# Reshaping a nanobody against a GyrI-like domain

The target, a GyrI-like small molecule binding domain-containing protein: MTQEKTETDICCPEFDPTPWNKKIFNWKNKKFIKDNVFTFFYMPVNFAKVLGRMNKKMEAAQTESPDWMCLAEHTSGWNMDIYLAVDKEIPDAQNLEMNGDFASKVYEGSFKEIGNWGKDFASWCEKNNYKPAKTYLWYTTCPKCAKKYGKNYVVYVAEIEKA

The starting nanobody: QVQLVESGGGLVQAGGSLTLSCVASGRDLSNYEIGWFRQAPGKEREFVAAILWRNGSTNYADSVKGRFTISRDDAKNTVYLQMNSLKPEETAVYYCAAWYLGAFFPTDKSASYWGQGTQVTVSS

The site spans a helix around target Gly115 and Lys119, strands carrying His74, Thr135 and Tyr156, and an aromatic loop from Phe40 to Met43. Every structure and outcome here is a model's prediction, untested at the bench.

Numbering is sequential along each chain, not by an antibody scheme. Edited residues are the binder's, and the residues they touch are the target's. Each variant is built on, and compared with, the running best.

## CDR2 and the helix–strand junction

Problem: Ser57 and Asn59 rest on Ser76 and Phe41. Tyr100 contacts Gly118, Phe121, Ala122 and Tyr156, and hydrogen-bonds to Thr135. Ser57 to Lys, Asn59 to Phe and Tyr100 to Gln: good idea or bad?

Solution: Bad; predicted binding drops sharply, and no reliable pose emerges. Losing the well-packed ring may matter, though the edits can't be separated.

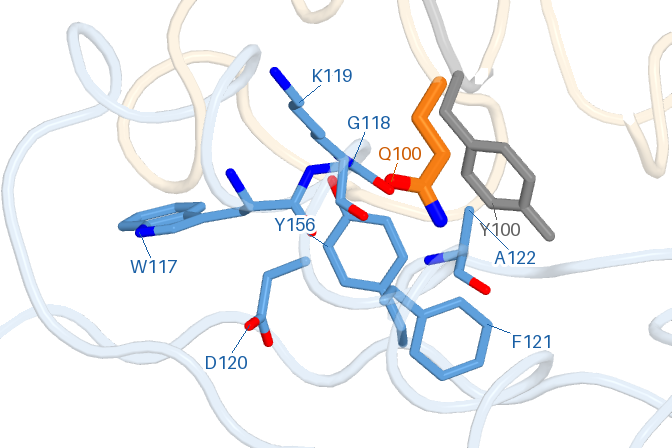
Tyr100 to Gln on the earlier pose, near Gly118, Phe121 and Tyr156, with old side chains gray, new ones orange and target residues blue. Dashes in these pictures mark polar contacts in a single prediction; only those that persist from model to model count as bonds in the text.

Problem: Leu52 leans on Thr75, and Ala103 grazes Tyr42. Are Leu52 to Met and Ala103 to Gly bad news?

Solution: No, very good news for predicted binding, and this becomes the running best. Met52 spans His74, Thr75 and Ser76, while Gly103's backbone hydrogen-bonds to His74. Binder Phe104 trades His74, Phe111 and Tyr139 for Leu137. Added flexibility may let both loops settle against the strands.

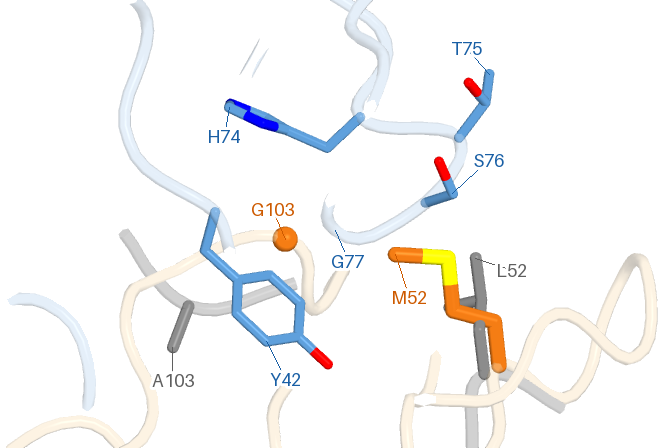
Leu52 to Met and Ala103 to Gly, beside Tyr42, His74 and Thr75.

Problem: Asn55 hydrogen-bonds to Thr75's backbone, and Tyr100 bridges helix and strands. How do Asn55 to Thr and Tyr100 to Val affect affinity?

Solution: Predicted affinity falls steeply. Thr55 keeps the bond, but Val100 reaches only Gly118. Valine is probably too short to replace the ring.

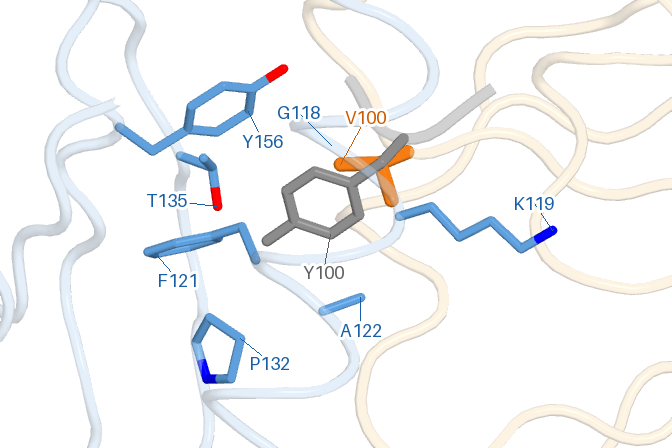
Tyr100 to Val, near Gly118, Phe121, Thr135 and Tyr156.

## The aromatic loop and its neighbors

Problem: Pro106 sits against Phe41 and Tyr42, and Tyr113 against Lys119. Are Pro106 to Tyr and Tyr113 to Phe worth it?

Solution: Probably; a gain is predicted, and both carry forward. Each keeps its partners, while binder Met52 and Phe104 pick up Tyr42 and binder Phe47 and Asn59 release Phe41. An aromatic at 106 may suit these neighboring rings.

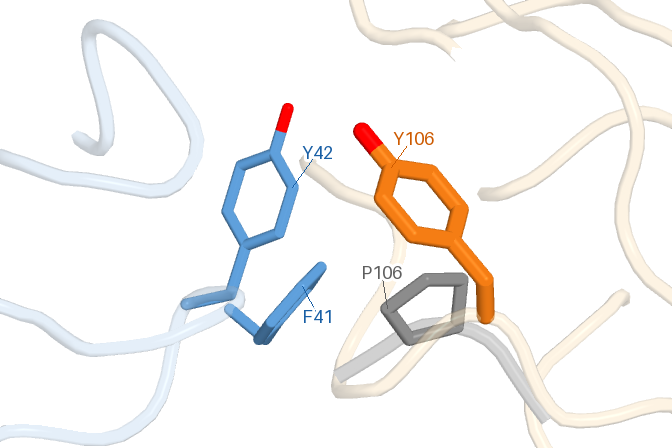
Pro106 to Tyr, beside Phe41 and Tyr42.

Problem: Ser57 now only brushes Thr75 and Ser76, and Ser110 brushes Ile114 and Gly115. Is the effect of Ser57 to Gly and Ser110 to Arg positive, negative or null?

Solution: Negative, by prediction. Arg110 gains Ile114, but Gly57 has no lasting contact, and binder Ser112 loses its bond to Lys119's backbone. Those losses may outweigh the gain.

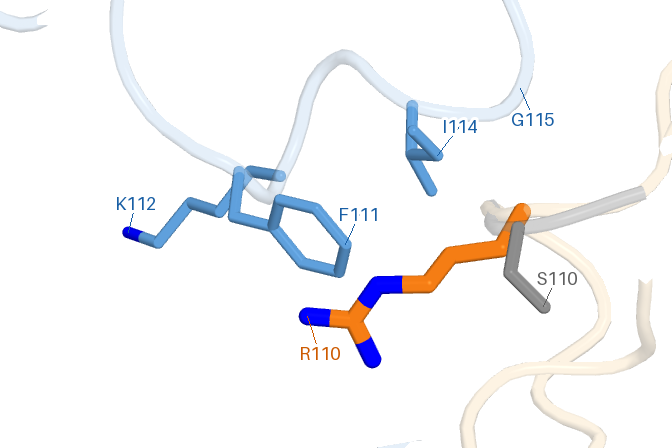
Ser110 to Arg, near Lys112, Ile114 and Gly115.

Problem: Asp28 skims Pro132, and Lys109 skims Lys112 and Gly115. Phe105 contacts Phe40, Phe41 and Met43, pairing backbones with Phe41. Asp28 to Ser, Phe105 to Met and Lys109 to Arg: good idea or bad?

Solution: Good; predicted affinity rises, giving a new running best. Ser28 sits clear of the target, and Met105 keeps Phe40, Met43 and the backbone bond. Arg109 lies against Lys112, forms a salt bridge with Glu113 and pairs backbones with Gly115. This grip on the helix plausibly helps, though no edit is isolated.

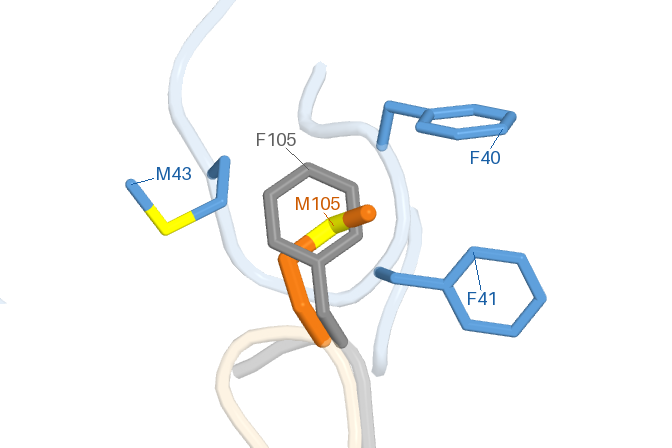
Phe105 to Met, beside Phe40, Phe41 and Met43.

## CDR3 along the helix

Problem: Phe104 nestles among Tyr42, Met43, His74, Ile114 and Leu137, while Ala111 hardly meets Gly115. Are Phe104 to Leu and Ala111 to Thr bad news?

Solution: Yes; predicted binding falls heavily, with no convincing pose. Leucine may underfill the pocket, or threonine may crowd the helix.

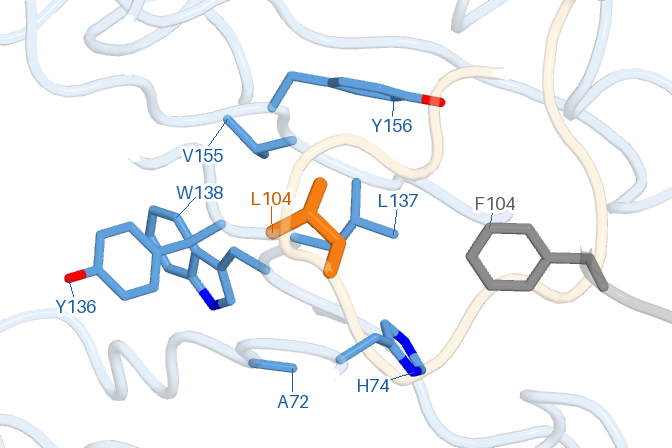
Phe104 to Leu on the earlier pose, near His74 and Leu137.

Problem: Ser112 hydrogen-bonds to the backbone at Gly115 and Lys119, and Phe113 rests on Lys119. What do Ser112 to Ala and Phe113 to His do to affinity?

Solution: Predicted affinity decreases greatly, and the pose is uncertain. Alanine lacks serine's hydroxyl, and polar histidine may suit lysine's hydrocarbon stem less well.

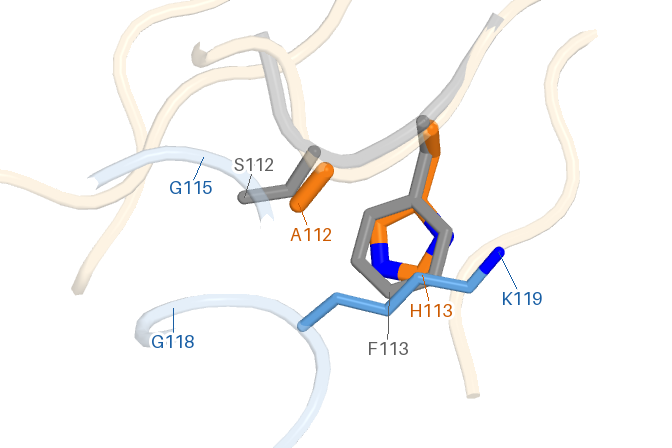
Ser112 to Ala and Phe113 to His on the earlier pose, near Gly115 and Lys119.

Problem: Tyr100 holds Gly118, Phe121, Thr135 and Tyr156, and Ser112 bonds to the helix. Are Tyr100 to Gln and Ser112 to Met worth trying?

Solution: Probably not; a large loss is predicted, without a dependable pose. Removing both ring and hydroxyl likely loosens two anchors at once.

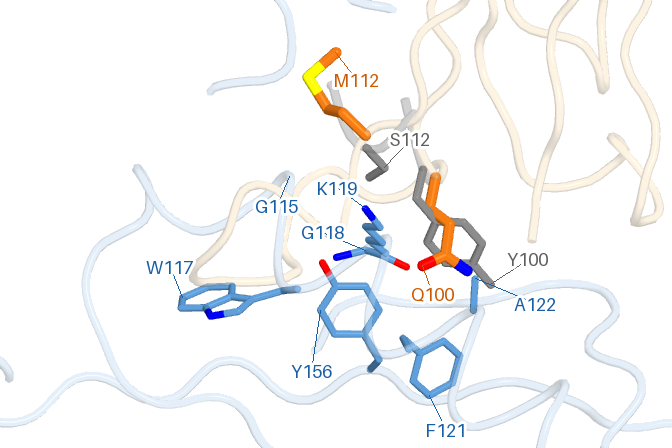
Tyr100 to Gln and Ser112 to Met on the earlier pose, near Gly115, Lys119 and Phe121.

Problem: Leu101 covers Thr135, Leu137 and Tyr156, while Ser112 holds Gly115 and Lys119. Are Leu101 to Pro and Ser112 to Thr positive, negative or null?

Solution: Strongly negative in the model, which finds no trustworthy pose. Proline may distort the loop. Threonine keeps a hydroxyl, but its methyl may not fit so near the helix.

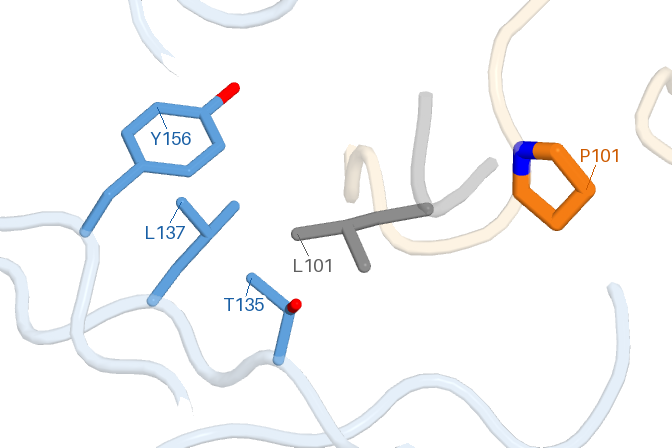
Leu101 to Pro, beside Thr135, Leu137 and Tyr156.

## The middle of CDR3

Problem: Gly102 grazes Tyr42, Met105 holds Phe40, Phe41 and Met43, and Phe113 meets Lys119. Gly102 to Ala, Met105 to Thr and Phe113 to Tyr: good idea or bad?

Solution: Bad; predicted binding plunges. Ala102 now brushes Gly115, Thr105 bonds to that residue's backbone, and Tyr113 bonds to Glu126. The binder appears to have shifted, perhaps because threonine cannot replace methionine's hydrophobic hold on the loop.

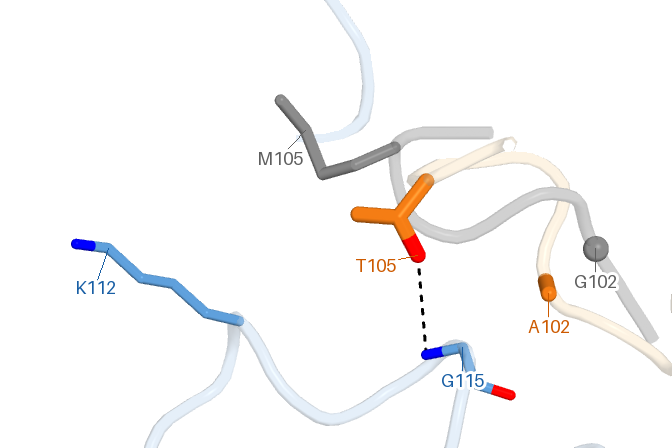
Met105 to Thr and Gly102 to Ala near Lys112 and Gly115, with the old binder laid onto the new pose.

Problem: Ser57 touches Ser76, Gly103 now just skims Tyr42, and Tyr106 lies on Phe41. Are Ser57 to Thr, Gly103 to Arg and Tyr106 to Phe bad news?

Solution: Yes; predicted binding is far weaker, and no pose is convincing. Arginine is the most drastic swap and may not fit in glycine's place.

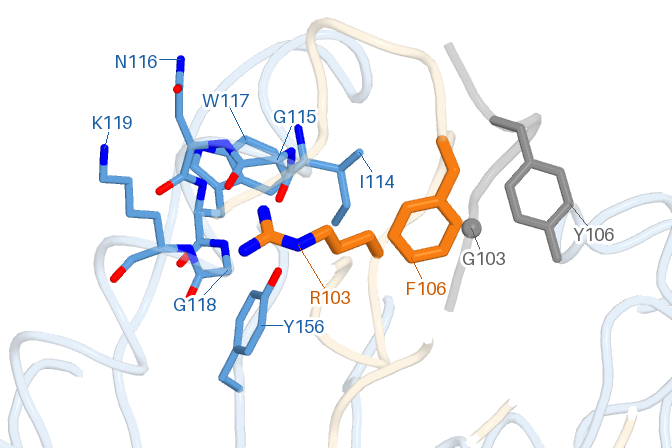
Gly103 to Arg and Tyr106 to Phe on the earlier pose, near Ile114, Gly115 and Gly118.

Problem: Glu33 rests on and hydrogen-bonds to Tyr42, Gly102 grazes it, and Phe113 contacts Lys119. How do Glu33 to Val, Gly102 to Pro and Phe113 to Arg affect affinity?

Solution: Predicted affinity drops sharply, leaving the pose unresolved. Each could contribute: valine cannot make that bond, proline restricts the backbone, and arginine brings positive charge toward a lysine.

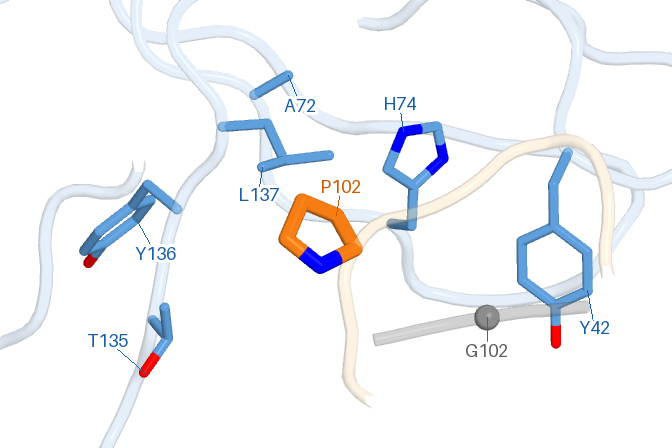
Gly102 to Pro on the earlier pose, near Tyr42, His74 and Leu137.

Problem: Gly102 lies lightly against Tyr42, and Phe104 fills the pocket between Met43 and Leu137. Are Gly102 to Tyr and Phe104 to Leu worth it?

Solution: Probably not; binding is predicted to fall. Tyr102 contacts Tyr42, His74 and Leu137 and bonds to His74's backbone, but Leu104 loses Met43 and Leu137. The new ring may partly compensate for the missing one.

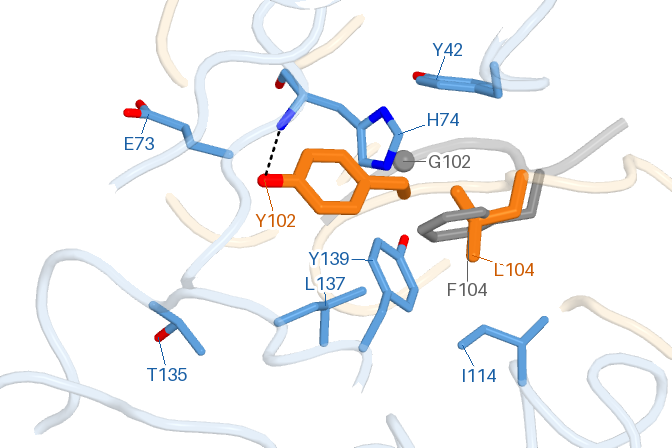
Phe104 to Leu and Gly102 to Tyr, among Tyr42, His74, Ile114 and Leu137.

Problem: Asn59 hydrogen-bonds to Trp78, and Phe104 reaches from Met43 to His74 and Leu137. Are Asn59 to Ser and Phe104 to Leu positive, negative or null?

Solution: Strongly negative, by prediction. Ser59 loses the bond, and Leu104 gains Phe111 but gives up His74 and Leu137. Leucine again seems too small to span the pocket, though it is never tested alone.

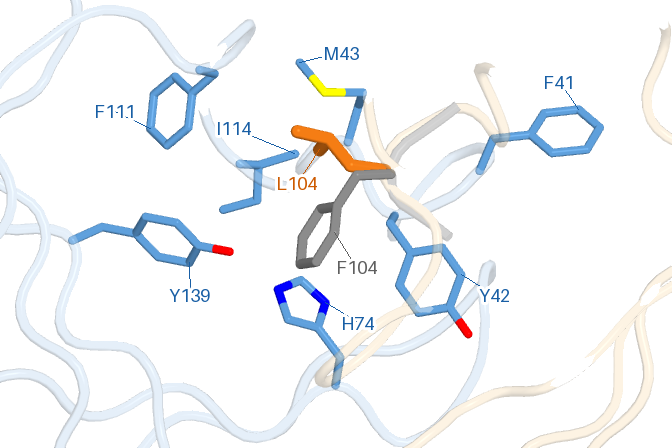
Phe104 to Leu, among Tyr42, Met43, Phe111 and Ile114.

## The whole interface

The best design carries Asp28 to Ser, Leu52 to Met, Ala103 to Gly, Phe105 to Met, Pro106 to Tyr, Lys109 to Arg and Tyr113 to Phe. It is predicted to bind far better than the start, with a confidently modelled interface.

Its sequence: QVQLVESGGGLVQAGGSLTLSCVASGRSLSNYEIGWFRQAPGKEREFVAAIMWRNGSTNYADSVKGRFTISRDDAKNTVYLQMNSLKPEETAVYYCAAWYLGGFMYTDRSASFWGQGTQVTVSS

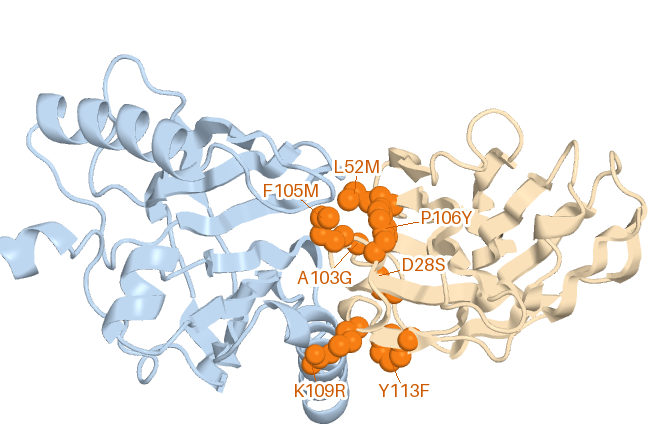
The final complex, with the target pale blue, the binder pale orange and changed side chains as orange spheres.

The predictions favor a hydrophobic CDR3 core: Tyr100 between helix and strands, Leu101 on Leu137 and Tyr156, and a full aromatic ring at 104. Met105 and Tyr106 suit the target's aromatic loop, and flexible Met52 suits Tyr42 and Thr75.

Along the helix, they favor Arg109 opposite Glu113, a small hydroxyl at 112 for backbone bonds, and a nonpolar ring at 113 against Lys119. Binder Glu33 and Asn59 add hydrogen bonds to Tyr42 and Trp78.

They disfavor shrinking 100 or 104, replacing Ser57 or Ser112, and giving up the glycines at 102 and 103. Since the edits always come in groups, each single-position preference remains an inference.